The target here, an SRPBCC family protein from Micrococcaceae, offers a binder two kinds of surface side by side. One part is polar, with histidines, an arginine and a glutamine on strands and a nearby loop. The other is mostly greasy, built from a helix and the loop before it, with a few acidic residues around its edges. A small helical protein covering both must bury oily side chains on one side while finding partners for charged and polar groups on the other. Structures and outcomes alike were computed by a structural model, never measured, so the effects described are likely but unverified.

Target sequence: MGANTAFTVTEQVYVPPARAWALLTDWAAAPAWMPDVSEMHAEGPLAVGQTIDFHSQGHDRSCTVSQLDVGRSITIASSQGDVQAYYRYELDGDGGATRLTLTADVVISEELAGMADQIRTAMAEADSGQLAGFKRFAEAAP

Starting binder, a minibinder of 84 residues: SKSAEEILEEILELIEEYRRRGMTPRNVRKLRREIRRRVSKERLIEVLSLVPVEEEPDIFSFLLNIVLNWPEDAREDAEEEARQ

Structure prediction before any mutation:
Amino acid sequence: MGANTAFTVTEQVYVPPARAWALLTDWAAAPAWMPDVSEMHAEGPLAVGQTIDFHSQGHDRSCTVSQLDVGRSITIASSQGDVQAYYRYELDGDGGATRLTLTADVVISEELAGMADQIRTAMAEADSGQLAGFKRFAEAAP
Amino acid sequence: SKSAEEILEEILELIEEYRRRGMTPRNVRKLRREIRRRVSKERLIEVLSLVPVEEEPDIFSFLLNIVLNWPEDAREDAEEEARQ
Repeated sequence: MGANTAFTVTEQVYVPPARAWALLTDWAAAPAWMPDVSEMHAEGPLAVGQTIDFHSQGHDRSCTVSQLDVGRSITIASSQGDVQAYYRYELDGDGGATRLTLTADVVISEELAGMADQIRTAMAEADSGQLAGFKRFAEAAP
Repeated sequence: SKSAEEILEEILELIEEYRRRGMTPRNVRKLRREIRRRVSKERLIEVLSLVPVEEEPDIFSFLLNIVLNWPEDAREDAEEEARQ
């Protein structure tokens, strides 16, 4: 548990881990389960350093794959001015289903340090329900 | 000079005005630009610190987004005005 952690959440997703991984890393499908994303794509195969481009809240943005253990975990890093966010997804097999954990860490510059707790709270309010959405999406997919 | 609280009240009133117009992508962009015109980045950070994030997480996130994108968005505004 790091001092920078905004939230950690876990969901039981009733699909096999390989299927959950395929859906999780299918960027084009992300708008179906990420509430504030209207478009998401990347060039080439999944790899550390890959840039993922997306549209959210009136802005074109990008994030980067900063850590990858294919089929088991992926970390997405995003930088926006004074804030650096890291979203780590971890998949574990659980009786033919998948236990999916999301940990969000945020590093905040000195200029905004006085409101770091509020920024983490806002991040949790925005994103901690993401995995429930993924569960509904994954379990409804054929 | 206006207090941070007075500026926040003005910003909240402006947000409500745009909610009545419709929060289309174009109107959201206009709203962000109007807020940037009325305050400096440093003043907006003071205003942001007054927003009760537990009660108004959407307003906090909206204003925080303006602060975080300030250099890029201000540059784009200047480029658009130069073309007109």

In the modelled starting complex, the binder's helix 4 and the loop before it covered the greasy part. Binder F60 lay against the target's Q118, I119 and A122, V53 touched Q118, T121 and A122, and L64 met I119. From helix 3, L48 reached M115 and I45 sat on E111 and L112, while K41 formed a salt bridge with E111. On the polar side, R32 hydrogen-bonded to the backbone of Q57, D73 hydrogen-bonded to H59, N69 rested on H59, and L68 covered Q80 and V83. This starting binder was the first template, the design against which each new one was compared.

The first design carried a D to W swap at position 73, in a loop of the binder. It was predicted to bind about as well as the template, which stayed in place. D73 had hydrogen-bonded to the target's H59; W73 instead lay against that histidine, while the contacts of R32 with Q57 and N69 with H59 disappeared. An aromatic ring can stack on histidine, which may have made up for the lost hydrogen bonds.

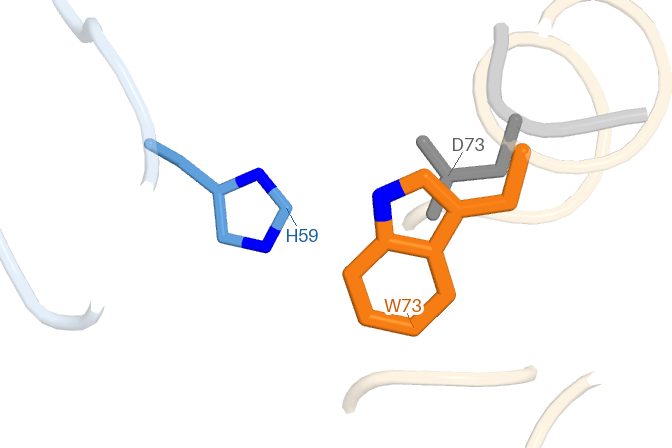
Close-up of the D to W swap at position 73 with the target's H59; the old side chain is gray, the new one orange and the target's residue blue. Each close-up shows one of several predicted models, with close polar atoms joined by dashes; a bond that most other predictions lack is treated as absent in the text.

The next design had an L to E swap at position 68, on helix 4. It was predicted to bind worse, and the template was kept. Both side chains lay against the target's Q80 and V83, so the contact survived but its chemistry changed. Putting a charged group against the oily V83 probably carried a cost. The hydrogen bond from D73 to H59 was also lost.

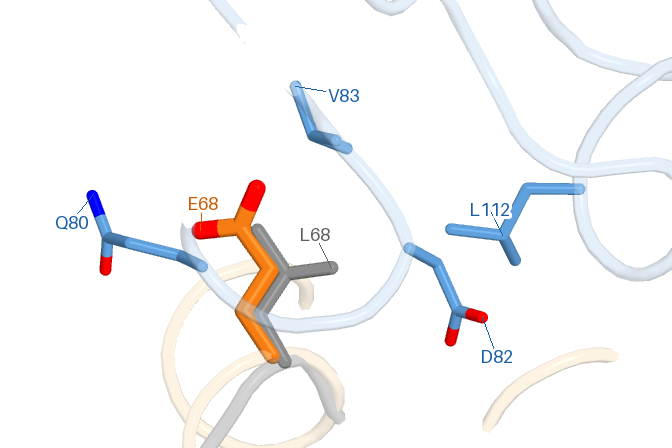
Close-up of the L to E swap at position 68, with the target's Q80 and V83 among the residues drawn.

An L to H swap at position 48, on helix 3, followed. This change was predicted to destabilize the complex strongly, so the template did not change. L48 had rested on the target's M115, an oily contact. With H48 the model could not settle on a reliable placement of the binder, leaving no new contacts to interpret. Histidine is more polar than leucine, which likely suits a methionine neighbor less well.

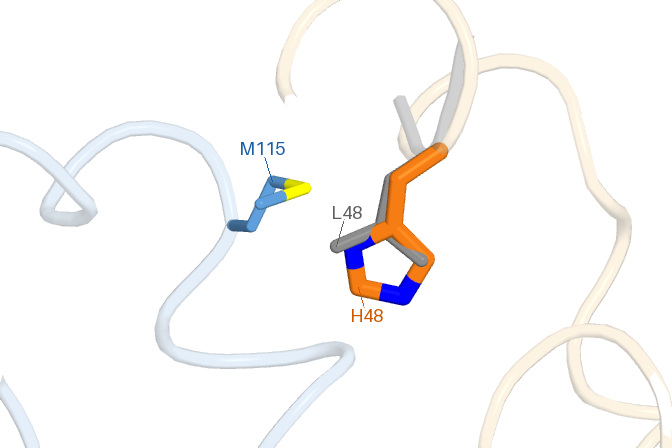
Close-up of the L to H swap at position 48, with the target's M115.

At position 41, also on helix 3, the swap was K to A. Predicted affinity was essentially unchanged, and the template stood. K41 had made a salt bridge with the target's E111, which A41, having no charge, could not replace. The hydrogen bond from R32 to the backbone of Q57 went too. Elsewhere, S49 came to rest on M115, and N69 gained hydrogen bonds to R61 and Q80. These gains may have offset the losses.

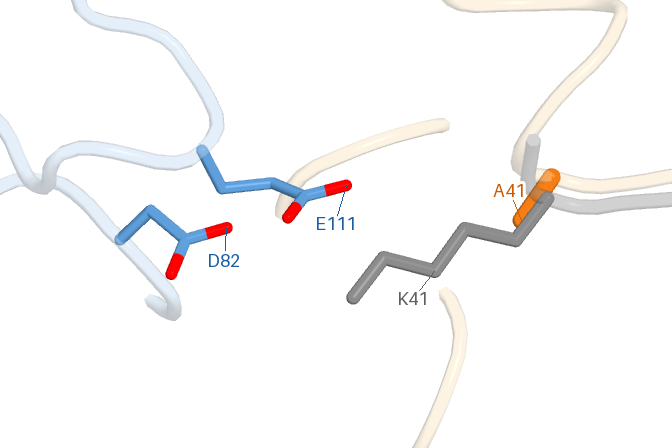
Close-up of the K to A swap at position 41, with the target's D82 and E111.

Position 60, in helix 4, was then changed from F to R. The model expected this to reduce affinity severely, and the template remained. F60 had covered the target's Q118, I119 and A122, but for R60 no trustworthy arrangement of the complex emerged. A likely reason is that a positive charge is a poor substitute for an aromatic ring beside I119 and A122.

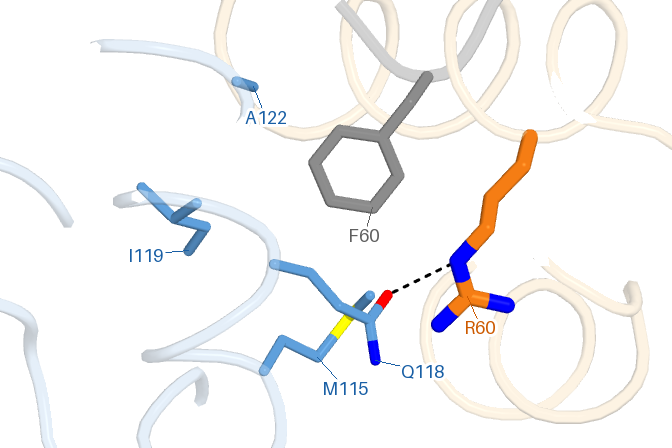
Close-up of the F to R swap at position 60, with the target's M115, Q118, I119 and A122.

On helix 2, an R to E swap was made at position 32. It was expected to enhance affinity, and the design carrying E32 became the new template. R32 had hydrogen-bonded to the backbone of Q57; E32 instead hydrogen-bonded to H59 and rested against it. Nearby, the binder's R29 gained a hydrogen bond to the backbone of G58 and contacts with G58 and H59. The salt bridge from K41 to E111 and the contact of N69 with H59 were lost. Because histidine can carry a positive charge, an acidic partner may suit H59 better than a basic one.

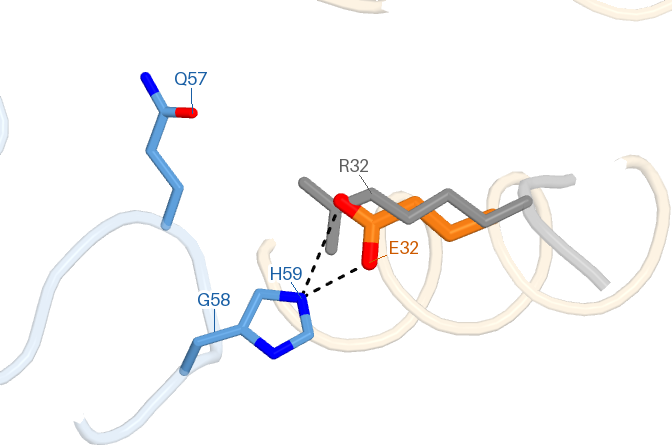
Close-up of the R to E swap at position 32, with the target's Q57, G58 and H59.

The F to R swap at position 60 was then repeated, now on the template with E32. By the model, this design was far less likely to bind, and the template was unchanged. F60 still covered Q118, I119 and A122 in the template, and once more R60 left the model without a dependable pose. The repeat suggests that the need for an uncharged side chain here did not depend on which residue occupied position 32.

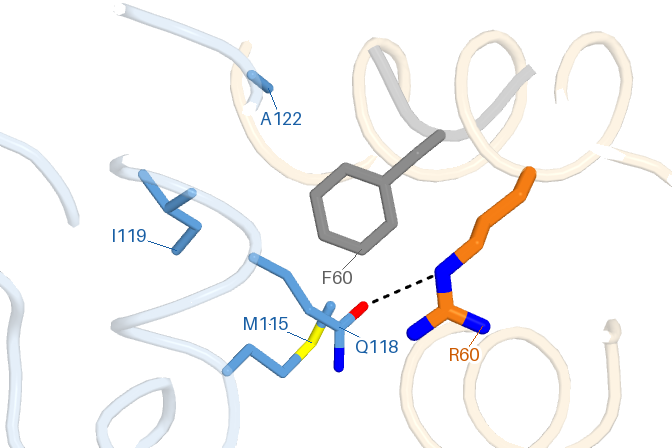
Close-up of the F to R swap at position 60 in the template with E32, with the target's M115, Q118, I119 and A122.

The following design had a Q to E swap at position 84, the binder's last residue. Predicted binding held level, and the template was retained. Neither side chain kept any steady contact with the target, so the added negative charge probably had little to act on.

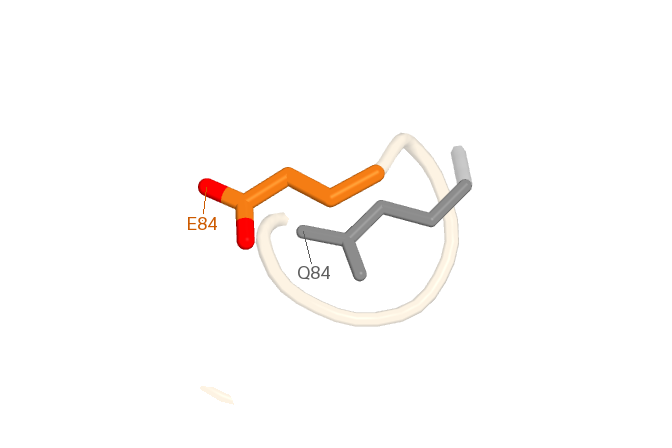
Close-up of the Q to E swap at position 84, where no target residue is close enough to be drawn.

An N to D swap at position 69, on helix 4, came next. It was predicted to stabilize the complex, and the template now carried D69 as well as E32. In the previous template, N69 had rested on the target's R61 while D73 formed a salt bridge with that arginine. D69 took over the salt bridge and also hydrogen-bonded to Q80. N65 gained a hydrogen bond to Q80 and P25 a contact with G58, while R29 lost its contacts with G58 and H59. The negative charge placed beside R61 is a likely source of the gain.

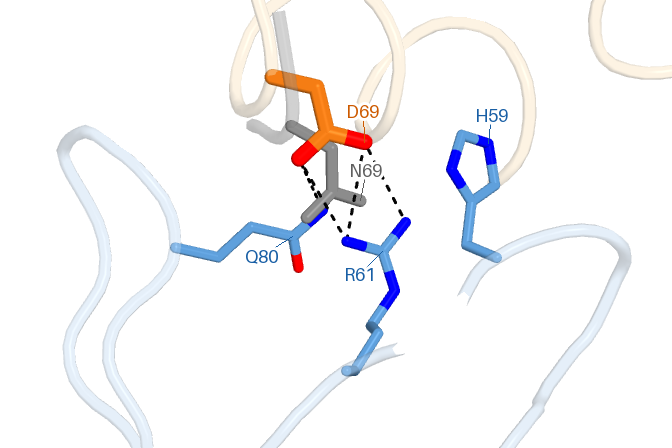
Close-up of the N to D swap at position 69, with the target's H59, R61 and Q80.

Position 61, on helix 4, went from S to R. The model saw no real difference in binding, and the template carried on. S61 had been only marginally in contact with the target's A122, whereas R61 of the binder lay against A126. Contact with a small alanine may simply have offered too little to matter.

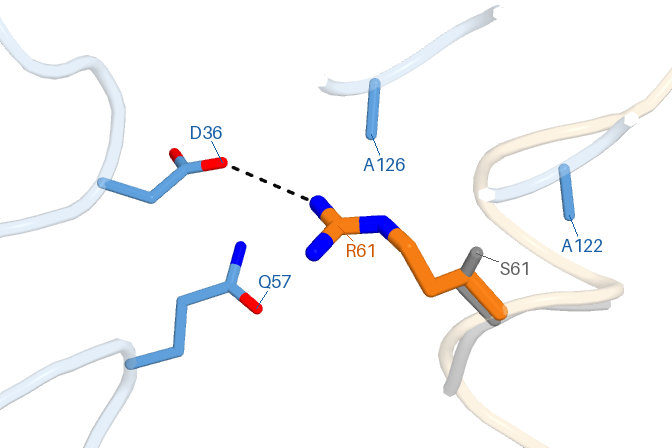
Close-up of the S to R swap at position 61, with the target's A122 and A126 among the residues drawn.

In the loop before helix 4, position 54 was changed from E to K. This design was predicted to bind neither better nor worse, so the template stayed. E54 had grazed the target's T121, and K54 settled more fully against it. Threonine has no charge, which may be why reversing the charge at position 54 made little difference.

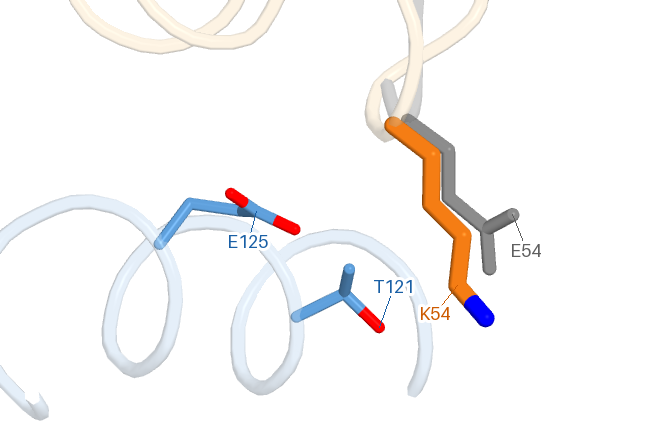
Close-up of the E to K swap at position 54, with the target's T121 and E125.

Position 60 was tested again, this time with an F to Y swap. Predicted affinity stayed about the same, and the template kept F60. Y60 retained the contacts with the target's Q118 and A122 but not the one with I119. Tyrosine preserves the aromatic ring and adds a hydroxyl group, so the ring may be the feature that matters most.

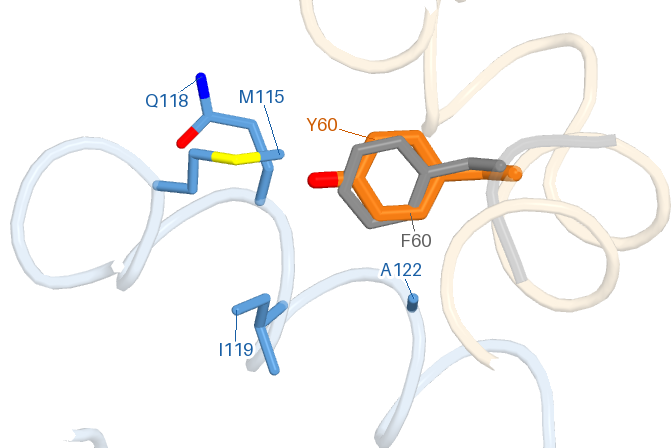
Close-up of the F to Y swap at position 60, with the target's M115, Q118, I119 and A122.

At the same position, F to V was the next swap. It was predicted to diminish binding greatly, leaving the template as it was. V60 only grazed Q118 and A122 and no longer met I119. Several contacts appeared elsewhere: P25 touched H55, and the backbones of L48 and V51 hydrogen-bonded to Q118. They evidently did not compensate in the model. Valine is oily but small, and probably filled too little of the space left by the ring.

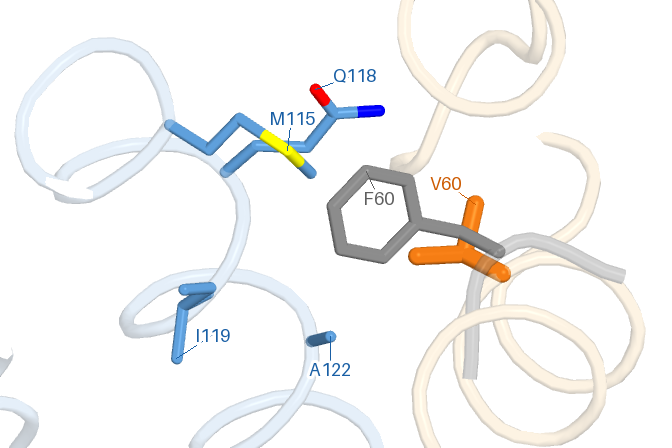
Close-up of the F to V swap at position 60, with the target's M115, Q118, I119 and A122.

Position 60 then took an F to L swap. This too was expected to reduce affinity by a wide margin, and F60 remained in the template. L60 kept its contact with A122 but lost those with Q118 and I119, and V53 also let go of Q118. Leucine is larger than valine yet still lacks a ring, so oiliness alone does not appear to be enough.

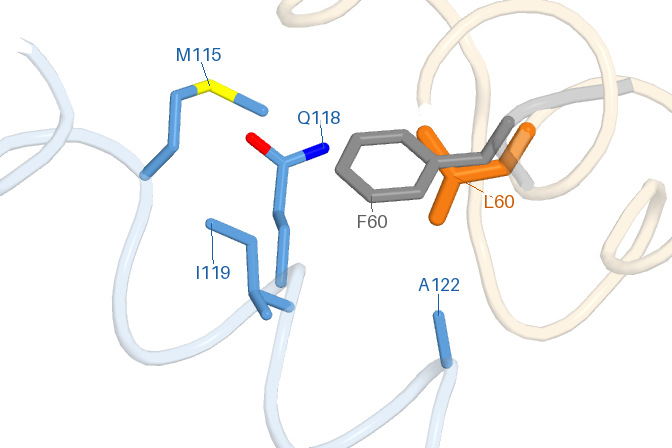
Close-up of the F to L swap at position 60, with the target's M115, Q118, I119 and A122.

On helix 2, position 25 was changed from P to F. The design was predicted to bind about equally well, and the template was not replaced. P25 had touched only the target's G58; F25 spread over H55, Q57 and G58, and R29 regained its contact with H59. The contacts do not explain why this broader coverage brought no predicted gain.

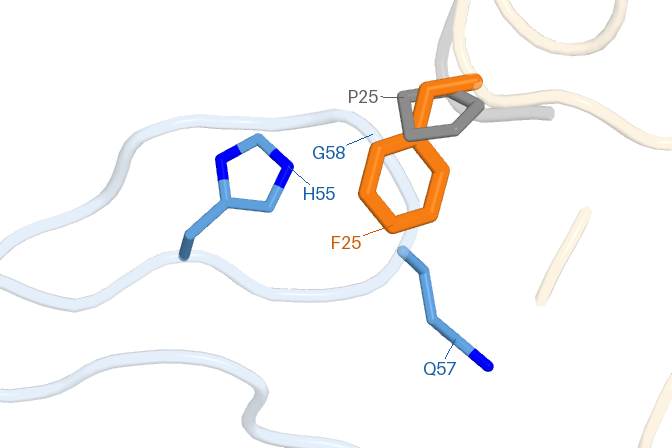
Close-up of the P to F swap at position 25, with the target's H55, Q57 and G58.

Position 48 was revisited with an L to M swap. The predicted stability of the complex barely moved, and L48 stayed in the template. M48 rested on the target's M115 just as L48 had, and P25 gained a contact with H55. Both side chains are oily and similar in size, which fits the even result.

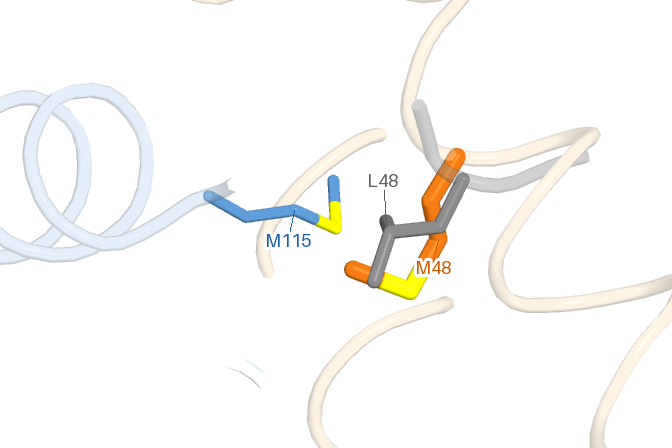
Close-up of the L to M swap at position 48, with the target's M115.

At position 53, in the loop before helix 4, V was swapped for F. This design was predicted to bind worse, and the template was kept. F53 touched the same target residues as V53: Q118, T121 and A122. Around it, F60 gained a contact with M115 and D69 one with Q80, but P25 lost G58 and E32 lost both its hydrogen bond to H59 and its contact with it. The larger ring may have disturbed the fit around it.

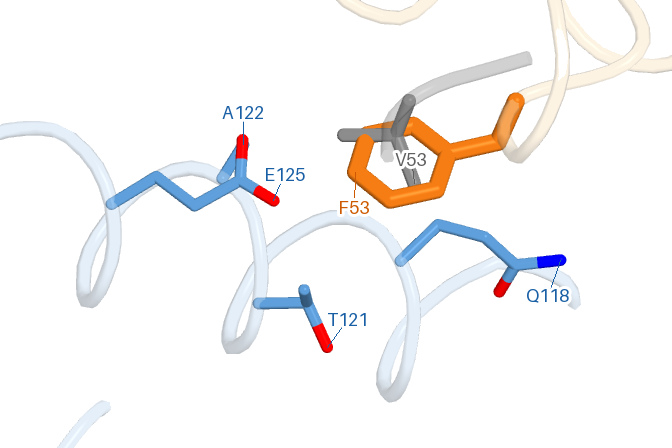
Close-up of the V to F swap at position 53, with the target's Q118, T121, A122 and E125.

The best design overall was therefore the template with two swaps, R to E at position 32 and N to D at position 69. It was predicted to bind far better than the starting binder, with an interface the model placed confidently.

Final binder sequence: SKSAEEILEEILELIEEYRRRGMTPRNVRKLEREIRRRVSKERLIEVLSLVPVEEEPDIFSFLLNIVLDWPEDAREDAEEEARQ

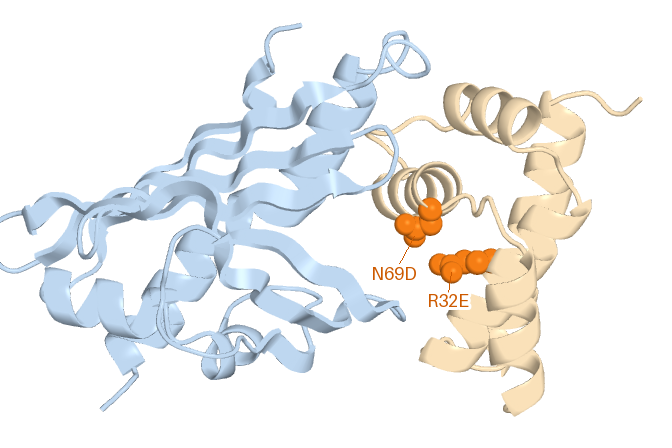
The whole final complex, with the target in pale blue, the binder in pale orange and the side chains that differ from the start as orange spheres.

For this target, the predictions favor a binder with an aromatic side chain at position 60, facing Q118, I119 and A122. Phenylalanine and tyrosine ranked alike there, while leucine, valine and arginine all fell far behind. Position 48, against M115, wants an oily side chain: leucine and methionine served equally, and histidine did not. Position 53 favored valine over the bulkier phenylalanine, and position 68 favored leucine over glutamate beside Q80 and V83.

On the polar side, the predictions favor acidic residues at position 32, near H59, and position 69, near R61 and Q80. Neighboring contacts shifted with both swaps, so the new side chains may not account for the whole gain. The salt bridge from K41 to E111 looked dispensable, since alanine there cost nothing in the model. Positions 25, 54, 61, 73 and 84 tolerated the swaps tried, and extra contact at 25, 54 or 61 brought no predicted benefit. I45, P57, L64 and N65 also touch the target in the final model, but they were never varied, so their importance remains open. What to avoid, on this evidence, is charge or lost aromaticity at position 60, a polar group at 48, a charged one at 68, and added bulk at 53.